The site on this bacterial ACT domain-containing protein poses a problem of mixed chemistry. Aliphatic side chains lie beside charged and amide groups, and a glycine-containing stretch offers mainly backbone. A binder must cover the nonpolar surface while compensating any polar group that it withdraws from water.

Target sequence: MATELRVVLEDRPGTLARLGGVLGDARVNIEAIQGMSREGKSVIHFVPNDPDKAAAALRAAGIAHDTREVLVVRLLDEPGTLGDVALVMANAGINIDSVYVTTRGHVVLGVDDVTGAVQVAGGMAVLTFD

Starting sequence of the 90-residue minibinder: SLSKKERELLQKYVRMVRKQKEKVAKNAPPGMTKKELLDELQEAFIKLFIAFIRESQRLAKEGKIKKKDIPMLLILLNQNYEKILEELLS

Co-folded model of the target and the binder:
Amino acid sequence: MATELRVVLEDRPGTLARLGGVLGDARVNIEAIQGMSREGKSVIHFVPNDPDKAAAALRAAGIAHDTREVLVVRLLDEPGTLGDVALVMANAGINIDSVYVTTRGHVVLGVDDVTGAVQVAGGMAVLTFD
Amino acid sequence: SLSKKERELLQKYVRMVRKQKEKVAKNAPPGMTKKELLDELQEAFIKLFIAFIRESQRLAKEGKIKKKDIPMLLILLNQNYEKILEELLS
């Protein structure tokens, strides 16, 4: 589906700006991003247009990161559609551990069974960003 | 081993997906790109998938189908959609 990168930053001024600069200098487009503070750290999850290029840029800058596959879904602009999809995931025994939006209005779902989630998402799954 | 009602529900929506593909193909203006065609078809299919989810939940609440089978029914519907996409793109 899509590759999510996870980066842990010191929770202080300038660390996100440095991350953005590293990716920007490498011409990596951020399709989706979320961040939260946890115990003095900033945990950043993002989906780049080019995950290999993003990972290479992070390595060159000495920035540790993890990767995982995530589901990206296109939903209808109607009330209740996220709830409908989330209910189907729950019925399939699939846990959703994170939810955030892309710059194009799609939804990123972090799940414990990506293969199963792709199968139940069907035609709602976004195949590419470009 | 789907029940009869579950097979009928799936077949109903597979026919709707195929009808939607035929409608999109018939009404496509000359010069429409493959990407534009896929985008229009995907939007139509998302509506059908949401409708299928809602009808399946209603039928399960009424005891007419098994709630635990709904994810498998969606997987089967998605497999038919993928075959229909392959036909359109070939």
């Amino acid at each position: 589906m899509a590759t999510e990168l996870r980066v842990v930053l010191e929770d202080r001024p300038g660390t996100l700006a440095r991350l953005g600069g590293v990716l920007g200098d490498a011409r990596v487009n951020i399709e989706a991003i979320q961040g939260m503070s946890r115990e003095g750290k900033s945990v950043i999850h993002f989906v780049p247009n080019d995950p290999d290029k993003a990972a290479a840029a992070l390595r060159a800058a000495g920035i540790a990161h993890d990767t995982r596959e995530v589901l990206v879904v296109r939903l209808l602009d109607e009330p209740g559609t996220l709830g409908d999809v989330a209910l189907v995931m729950a019925n399939a025994g699939i846990n959703i551990d994170s939810v955030y939006v892309t710059t194009r209005g799609h939804v990123v779902l972090g799940v414990d069974d990506v293969t199963g989630a792709v199968q139940v998402a069907g035609g709602m799954a976004v195949l590419t960003f470009d | 081993s789907l029940s009869k009602k579950e097979r009928e529900l799936l077949q109903k929506y597979v026919r709707m997906v195929r009808k939607q593909k035929e409608k999109v193909a018939k009404n496509a203006p000359p010069g429409m790109t493959k990407k534009e065609l896929l985008d229009e078809l995907q939007e139509a299919f998302i509506k059908l998938f949401i409708a299928f989810i809602r009808e399946s939940q209603r039928l399960a609440k009424e005891g007419k189908i098994k709630k635990k089978d709904i994810p498998m029914l969606l997987i089967l519907l998605n497999q038919n959609y993928e075959k229909i996409l392959e036909e359109l793109l070939s």

The binder meets the target through its second and third helices. Each trial alters the baseline, the best design up to that point, and is compared with it. All structures and outcomes are computed predictions about the interface, not measurements.

## Trial 1: I46F/F49L

In helix 2, binder I46 lies against target R74, L76 and M124, and binder F49 against target G123. Our model suggests that I46F/F49L greatly hinders recognition of the target. The variant cannot be placed reliably. Redistributing bulk probably spoils the fit even though both positions stay hydrophobic, but neither change can be blamed alone.

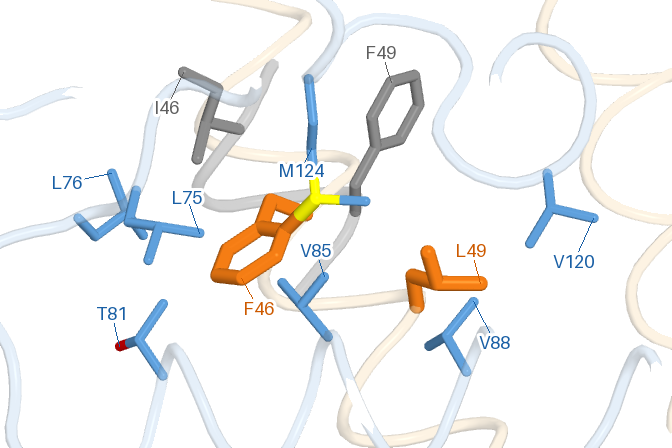
I46F/F49L with target L76, T81, V88, V120 and M124; old side chains are gray, new ones orange and target residues blue. Each close-up shows one of several predicted models, with close polar atoms joined by dashes; the text counts only contacts that most of the models share.

## Trial 2: N78Q/Y81T

Binder N78 and Y81, in helix 3, rest on target G122 and G123 respectively. All told, the N78Q/Y81T variant is predicted to bind the target more weakly. Its binding geometry is uncertain, but a longer amide, the loss of a flat ring, or both may match these glycines poorly.

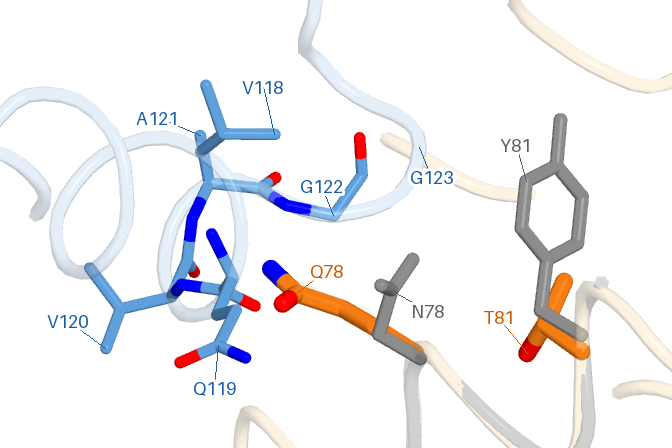
N78Q/Y81T laid onto the earlier design's pose, beside target V118 through G123.

## Trial 3: I46E

This change puts a carboxylate where binder I46 meets target R74, L76 and M124. Owing to I46E, the modelled complex weakens sharply. No dependable pose emerges. The cost of burying a charge against leucine and methionine likely outweighs any attraction to the arginine.

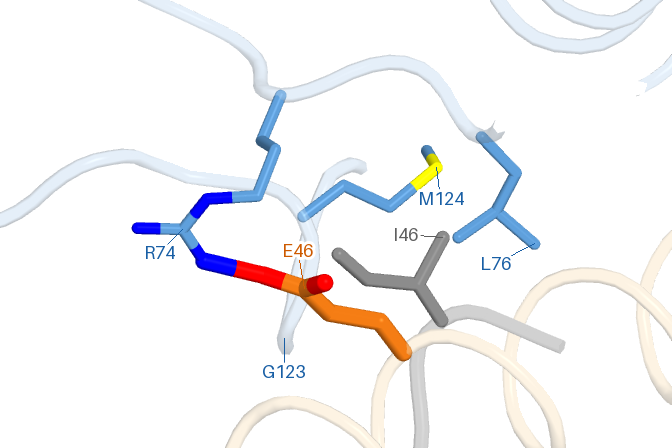
I46E with target R74, L76, G123 and M124.

## Trial 4: I53R/P71Y

Binder I53 in helix 2 touches target D84 and V88, while binder P71 in helix 3 touches target N91 and A92. Our model suggests that I53R/P71Y severely hinders recognition. The new contacts cannot be assigned with confidence. Both replacements are larger, and either could crowd the target helix.

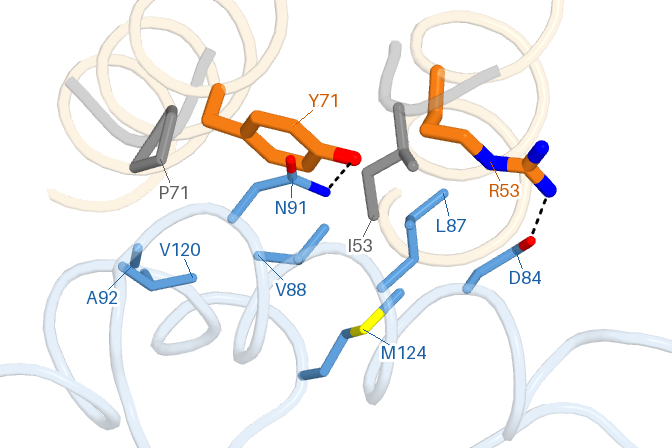
I53R/P71Y with target D84, L87, V88, N91 and A92.

## Trial 5: M32E/A60K

Neither binder M32, in a loop, nor A60, in helix 2, contacts the target consistently. All told, the M32E/A60K variant is expected to bind about as well as the baseline. The new side chains also make no lasting contact, so their charges presumably remain in water. The changes are not kept.

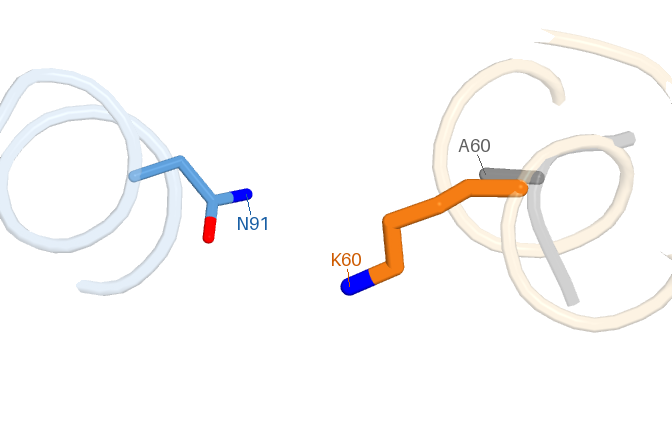
A60K with target N91.

## Trial 6: D39Q/Q42H

In helix 2, binder D39 grazes target R74, and binder Q42 hydrogen-bonds to the backbone of target G123 and A125. Owing to D39Q/Q42H, the predicted complex weakens. Its arrangement is unresolved. Histidine may lack the reach and geometry of the glutamine amide, although removing a negative charge near the arginine could also matter.

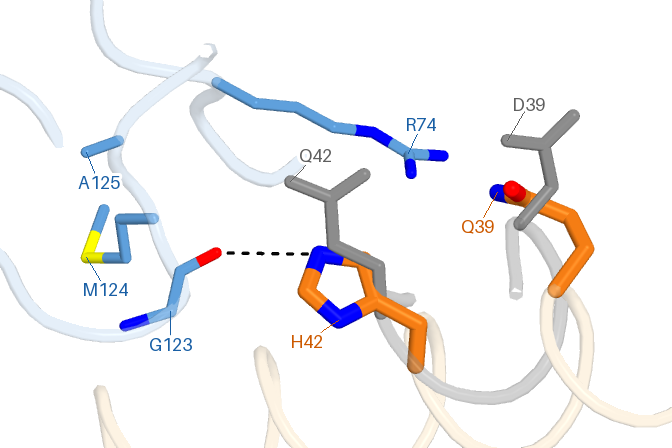
D39Q/Q42H with target R74, G123, M124 and A125.

## Trial 7: R54N

Binder R54, in helix 2, lies against target D84 and forms a salt bridge with it. Our model suggests that R54N strongly hinders recognition. There is no trustworthy pose to inspect, but asparagine is short and neutral, making loss of the ion pair the likely cause.

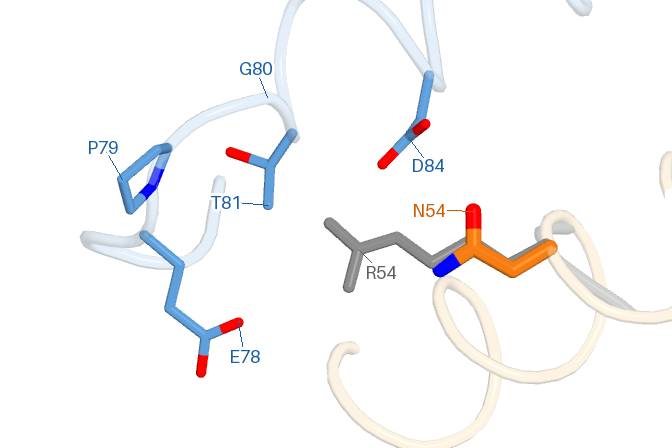
R54N laid onto the earlier design's pose, with target E78, P79, G80, T81 and D84.

## Trial 8: K35E/E43W

In helix 2, binder K35 brushes target D130, and binder E43 forms a salt bridge with target R74. All told, the K35E/E43W variant shows little difference in computed binding. Binder E35 has no stable contact, W43 lies on target R74 and L76, and binder D39 now pairs with that arginine. The substitute bridge and added packing may offset the lost bridge. The baseline stays.

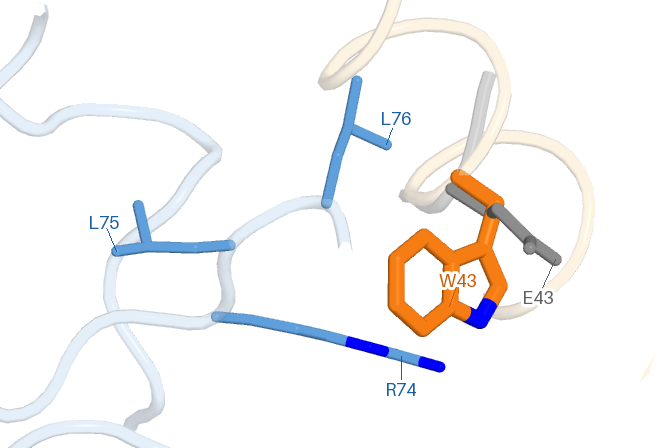
E43W with target R74, L75 and L76.

## Trial 9: K47R

Binder K47, in helix 2, leans on target L76. With K47R, the modelled complex holds much as before. Arginine keeps that contact and adds a salt bridge to target E78, while binder K35 gains one to target D130. Such bridges may be too exposed to repay their desolvation, and the change is not retained.

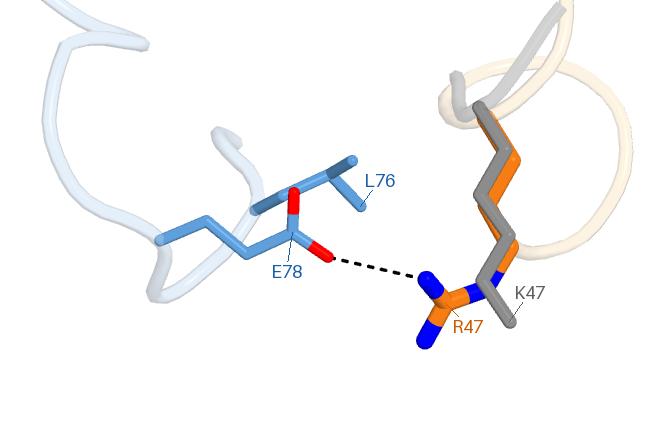
K47R with target L76 and E78.

## Trial 10: F49Y/N78Y

Binder F49 and N78 approach target G123 and G122, respectively, from neighbouring helices. Our model suggests that F49Y/N78Y scarcely affects recognition. Binder Y49 hydrogen-bonds to the backbone of target V120 and touches A121 and M124, binder Y78 covers both glycines, and binder I50 reaches target M124. However, target G123 loses its hydrogen bond with binder Q42 and its contact with binder Y81. Gains and losses appear to cancel, leaving the baseline in place.

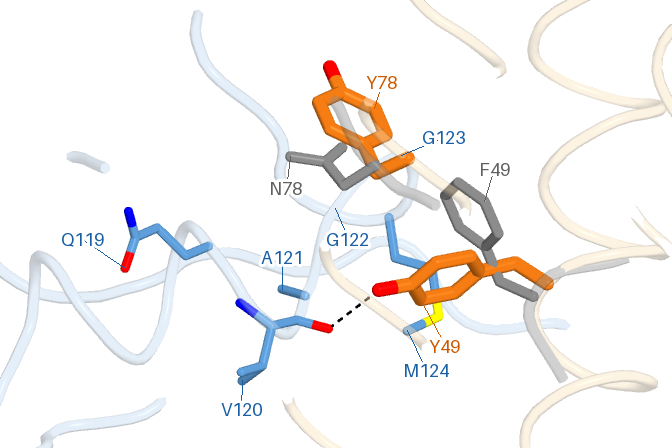
F49Y/N78Y with target Q119 through M124.

## Trial 11: K35T

Binder K35 makes only glancing contact with target D130. All told, the K35T variant is predicted to bind essentially no differently. Threonine finds no steady partner, which, as with glutamate earlier, suggests that this position contributes little. The starting design remains the baseline.

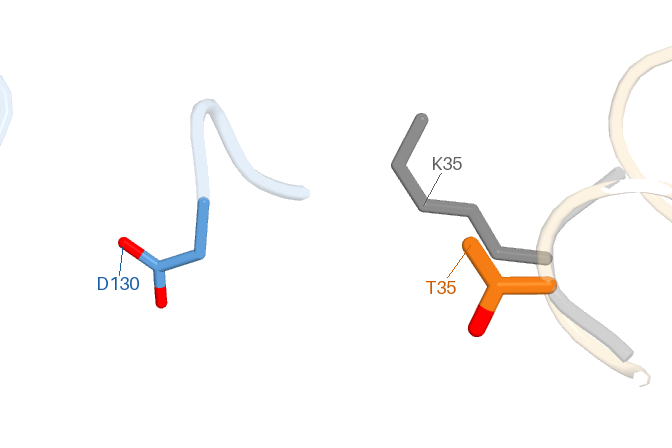
K35T with target D130.

## Trial 12: D39Y

Binder D39 only just reaches target R74, a loop residue. Owing to D39Y, the predicted complex strengthens. Binder Y39 packs against the arginine and also forms a backbone hydrogen bond with it. Elsewhere, binder Q42 gains contact with target R74 and binder Q57 hydrogen-bonds to target N91, while binder I50 leaves target L76. An aromatic ring offers arginine a broad, polarizable surface, which plausibly explains the gain. D39Y enters the baseline.

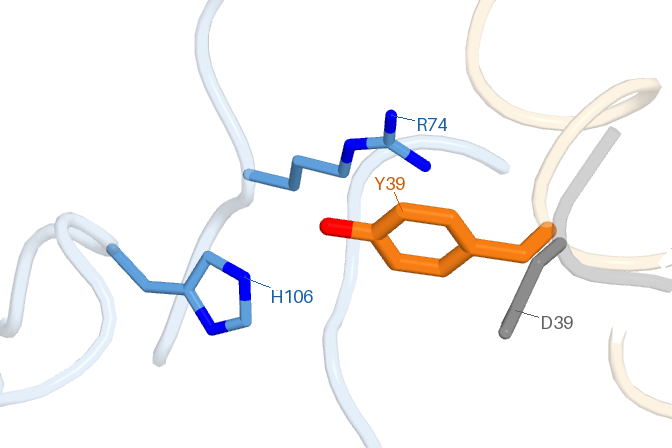
D39Y with target R74 and H106.

## Trial 13: E82F

Binder E82, in helix 3, has no persistent contact with the target. Our model suggests that E82F greatly hinders recognition. The variant has no reliable pose, and the contacts do not explain the loss.

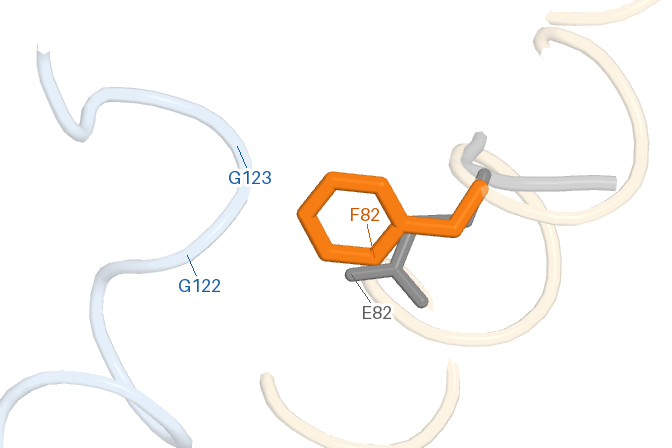
E82F with target G122 and G123.

## Trial 14: I50V/N78H

In the current baseline, binder I50 touches target T81 and D84. Binder N78 rests on target G122 and hydrogen-bonds to the backbone of target Q119, V120 and G123. All told, the I50V/N78H variant is expected to bind far more weakly. Its placement is uncertain. Valine may leave a gap, or histidine may fail to reproduce the amide's bonds; the trial does not separate these effects.

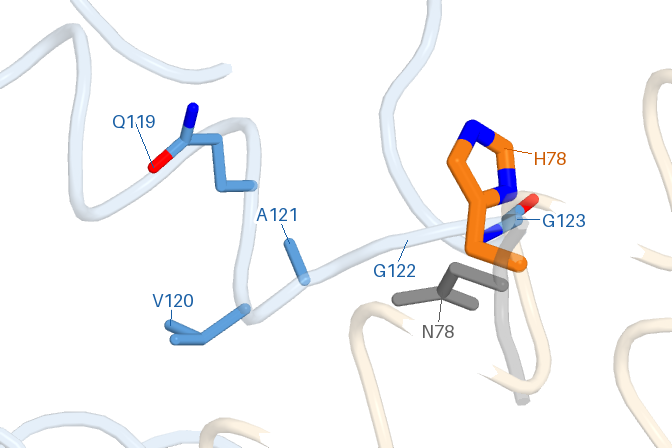
N78H with target Q119 through G123.

## Trial 15: L74Y/E82F

In helix 3, binder L74 touches target V88, whereas binder E82 has no regular partner. Owing to L74Y/E82F, the modelled complex strengthens greatly, and both changes join the baseline. Binder Y74 spans target V88, N91 and V120 and hydrogen-bonds to N91, while binder F82 covers target G122 and G123. Nearby, binder I70 replaces P71 against target N91, and binder N78 trades its bond to target Q119 for contact with A121. Binder Q42 also stops packing against target R74.

Since E82F alone fares badly, tyrosine makes the difference in this background, probably by combining nonpolar coverage with a polar anchor. Whether F82 then helps is unknown, because L74Y is not tested alone.

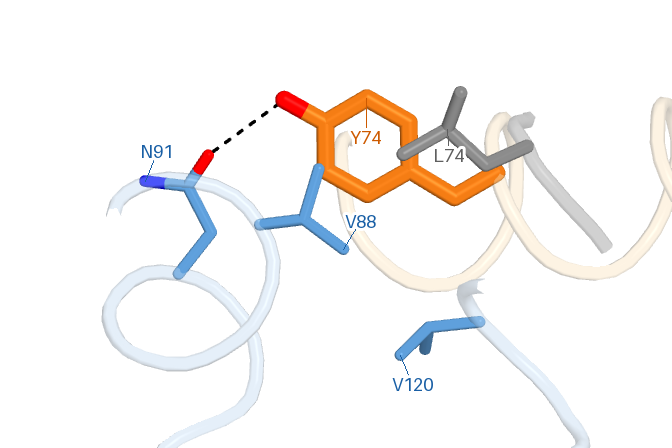
L74Y with target V88, N91 and V120.

## Trial 16: F45Y

Binder F45, in helix 2, now sits against target G123. Our model suggests that F45Y has little effect on recognition. Tyrosine keeps that contact, with some rearrangement at binder F49, P71 and N78. Its hydroxyl makes no bond to the target and seems to add nothing, so the baseline keeps phenylalanine.

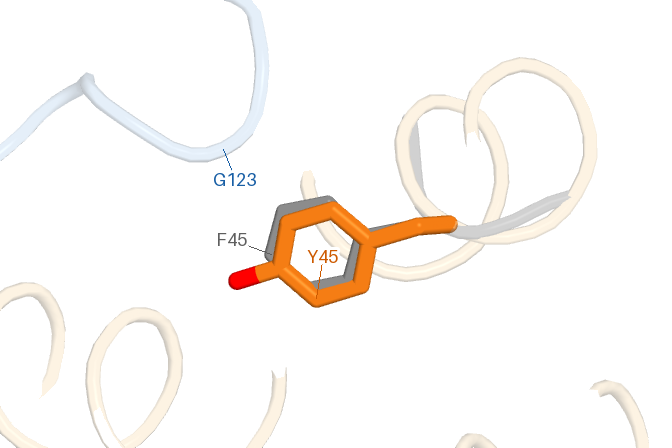
F45Y with target G123.

## Trial 17: Y74I

Binder Y74 contacts target V88, N91 and V120, with a hydrogen bond to N91. All told, the Y74I variant is predicted to bind much more weakly. Isoleucine still meets both valines but loses target N91, as does binder I70, and binder F49 and N78 lose target A121. Like leucine alongside F82, it suggests that an aliphatic group is insufficient here, although the roles of ring and hydroxyl remain unseparated.

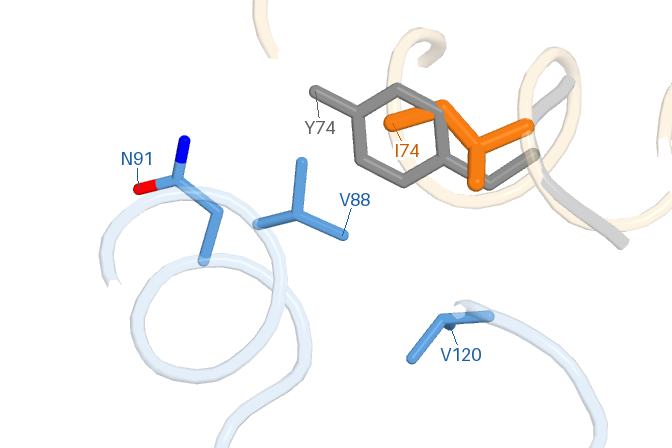
Y74I with target V88, N91 and V120.

## Trial 18: I75A

Binder I75, in helix 3, lies against target Q119 and V120. With I75A, the computed complex stays about as stable as before. Alanine only skims those residues, implying that this packing is dispensable. The change is not carried forward.

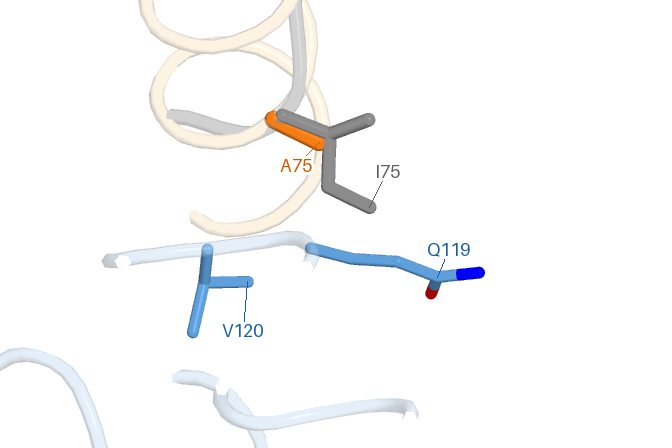
I75A with target Q119 and V120.

## Trial 19: R54K/Q57S

In helix 2, binder R54 pairs with target D84, while binder Q57 touches target L87 and hydrogen-bonds to N91. Our model suggests that R54K/Q57S severely hinders recognition. Neither replacement holds a steady contact, the binder shifts, and its F49, I50 and I70 lose target A121, D84 and N91 respectively. Lysine may be unable to replace the forked guanidinium group despite sharing its charge, but the shortening at position 57 could equally contribute.

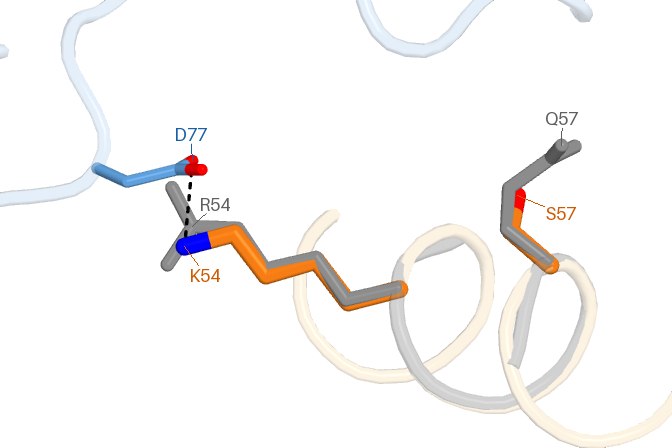
R54K/Q57S with target D77, the old binder laid onto the new pose.

## The resulting design and the target's preferences

The best design carries D39Y/L74Y/E82F and is predicted to bind far better than the start.

Final sequence: SLSKKERELLQKYVRMVRKQKEKVAKNAPPGMTKKELLYELQEAFIKLFIAFIRESQRLAKEGKIKKKDIPMLYILLNQNYFKILEELLS

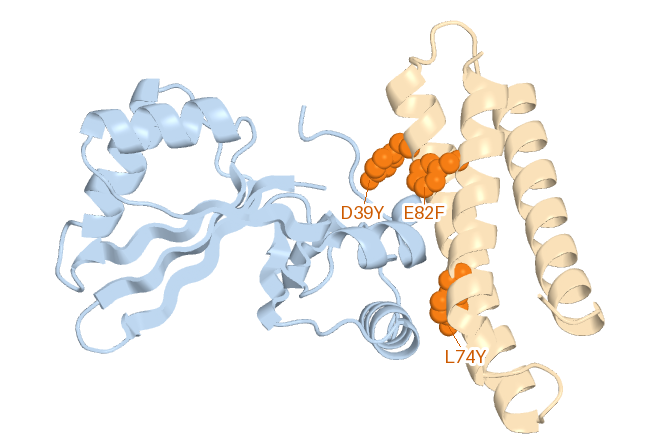
The whole final complex, with the target pale blue, the binder pale orange and side chains that differ from the start as orange spheres.

Along binder helix 2, the predictions favor a hydrophobic middle flanked by specific partners: isoleucine at 46 against target L76 and M124, tyrosine at 39 against target R74, and arginine at 54 paired with target D84. Paired changes lend less direct support to keeping isoleucines at binder positions 50 and 53 and hydrogen-bonding glutamines at 42 and 57.

Along helix 3, they favor tyrosine at 74, which covers target V88 and V120 while bonding to N91. In the best design, the target's glycines are met by the amide of binder N78 and the rings of F45, Y81 and F82, the last favored only together with Y74. Binder positions 32, 35, 43, 47, 60 and 75 tolerate the changes tried, and extra salt bridges at the edge bring no evident benefit. The predictions argue against a negative charge at binder position 46, a short neutral residue at 54, an aliphatic replacement for Y74, and enlarging positions 53 and 71 together.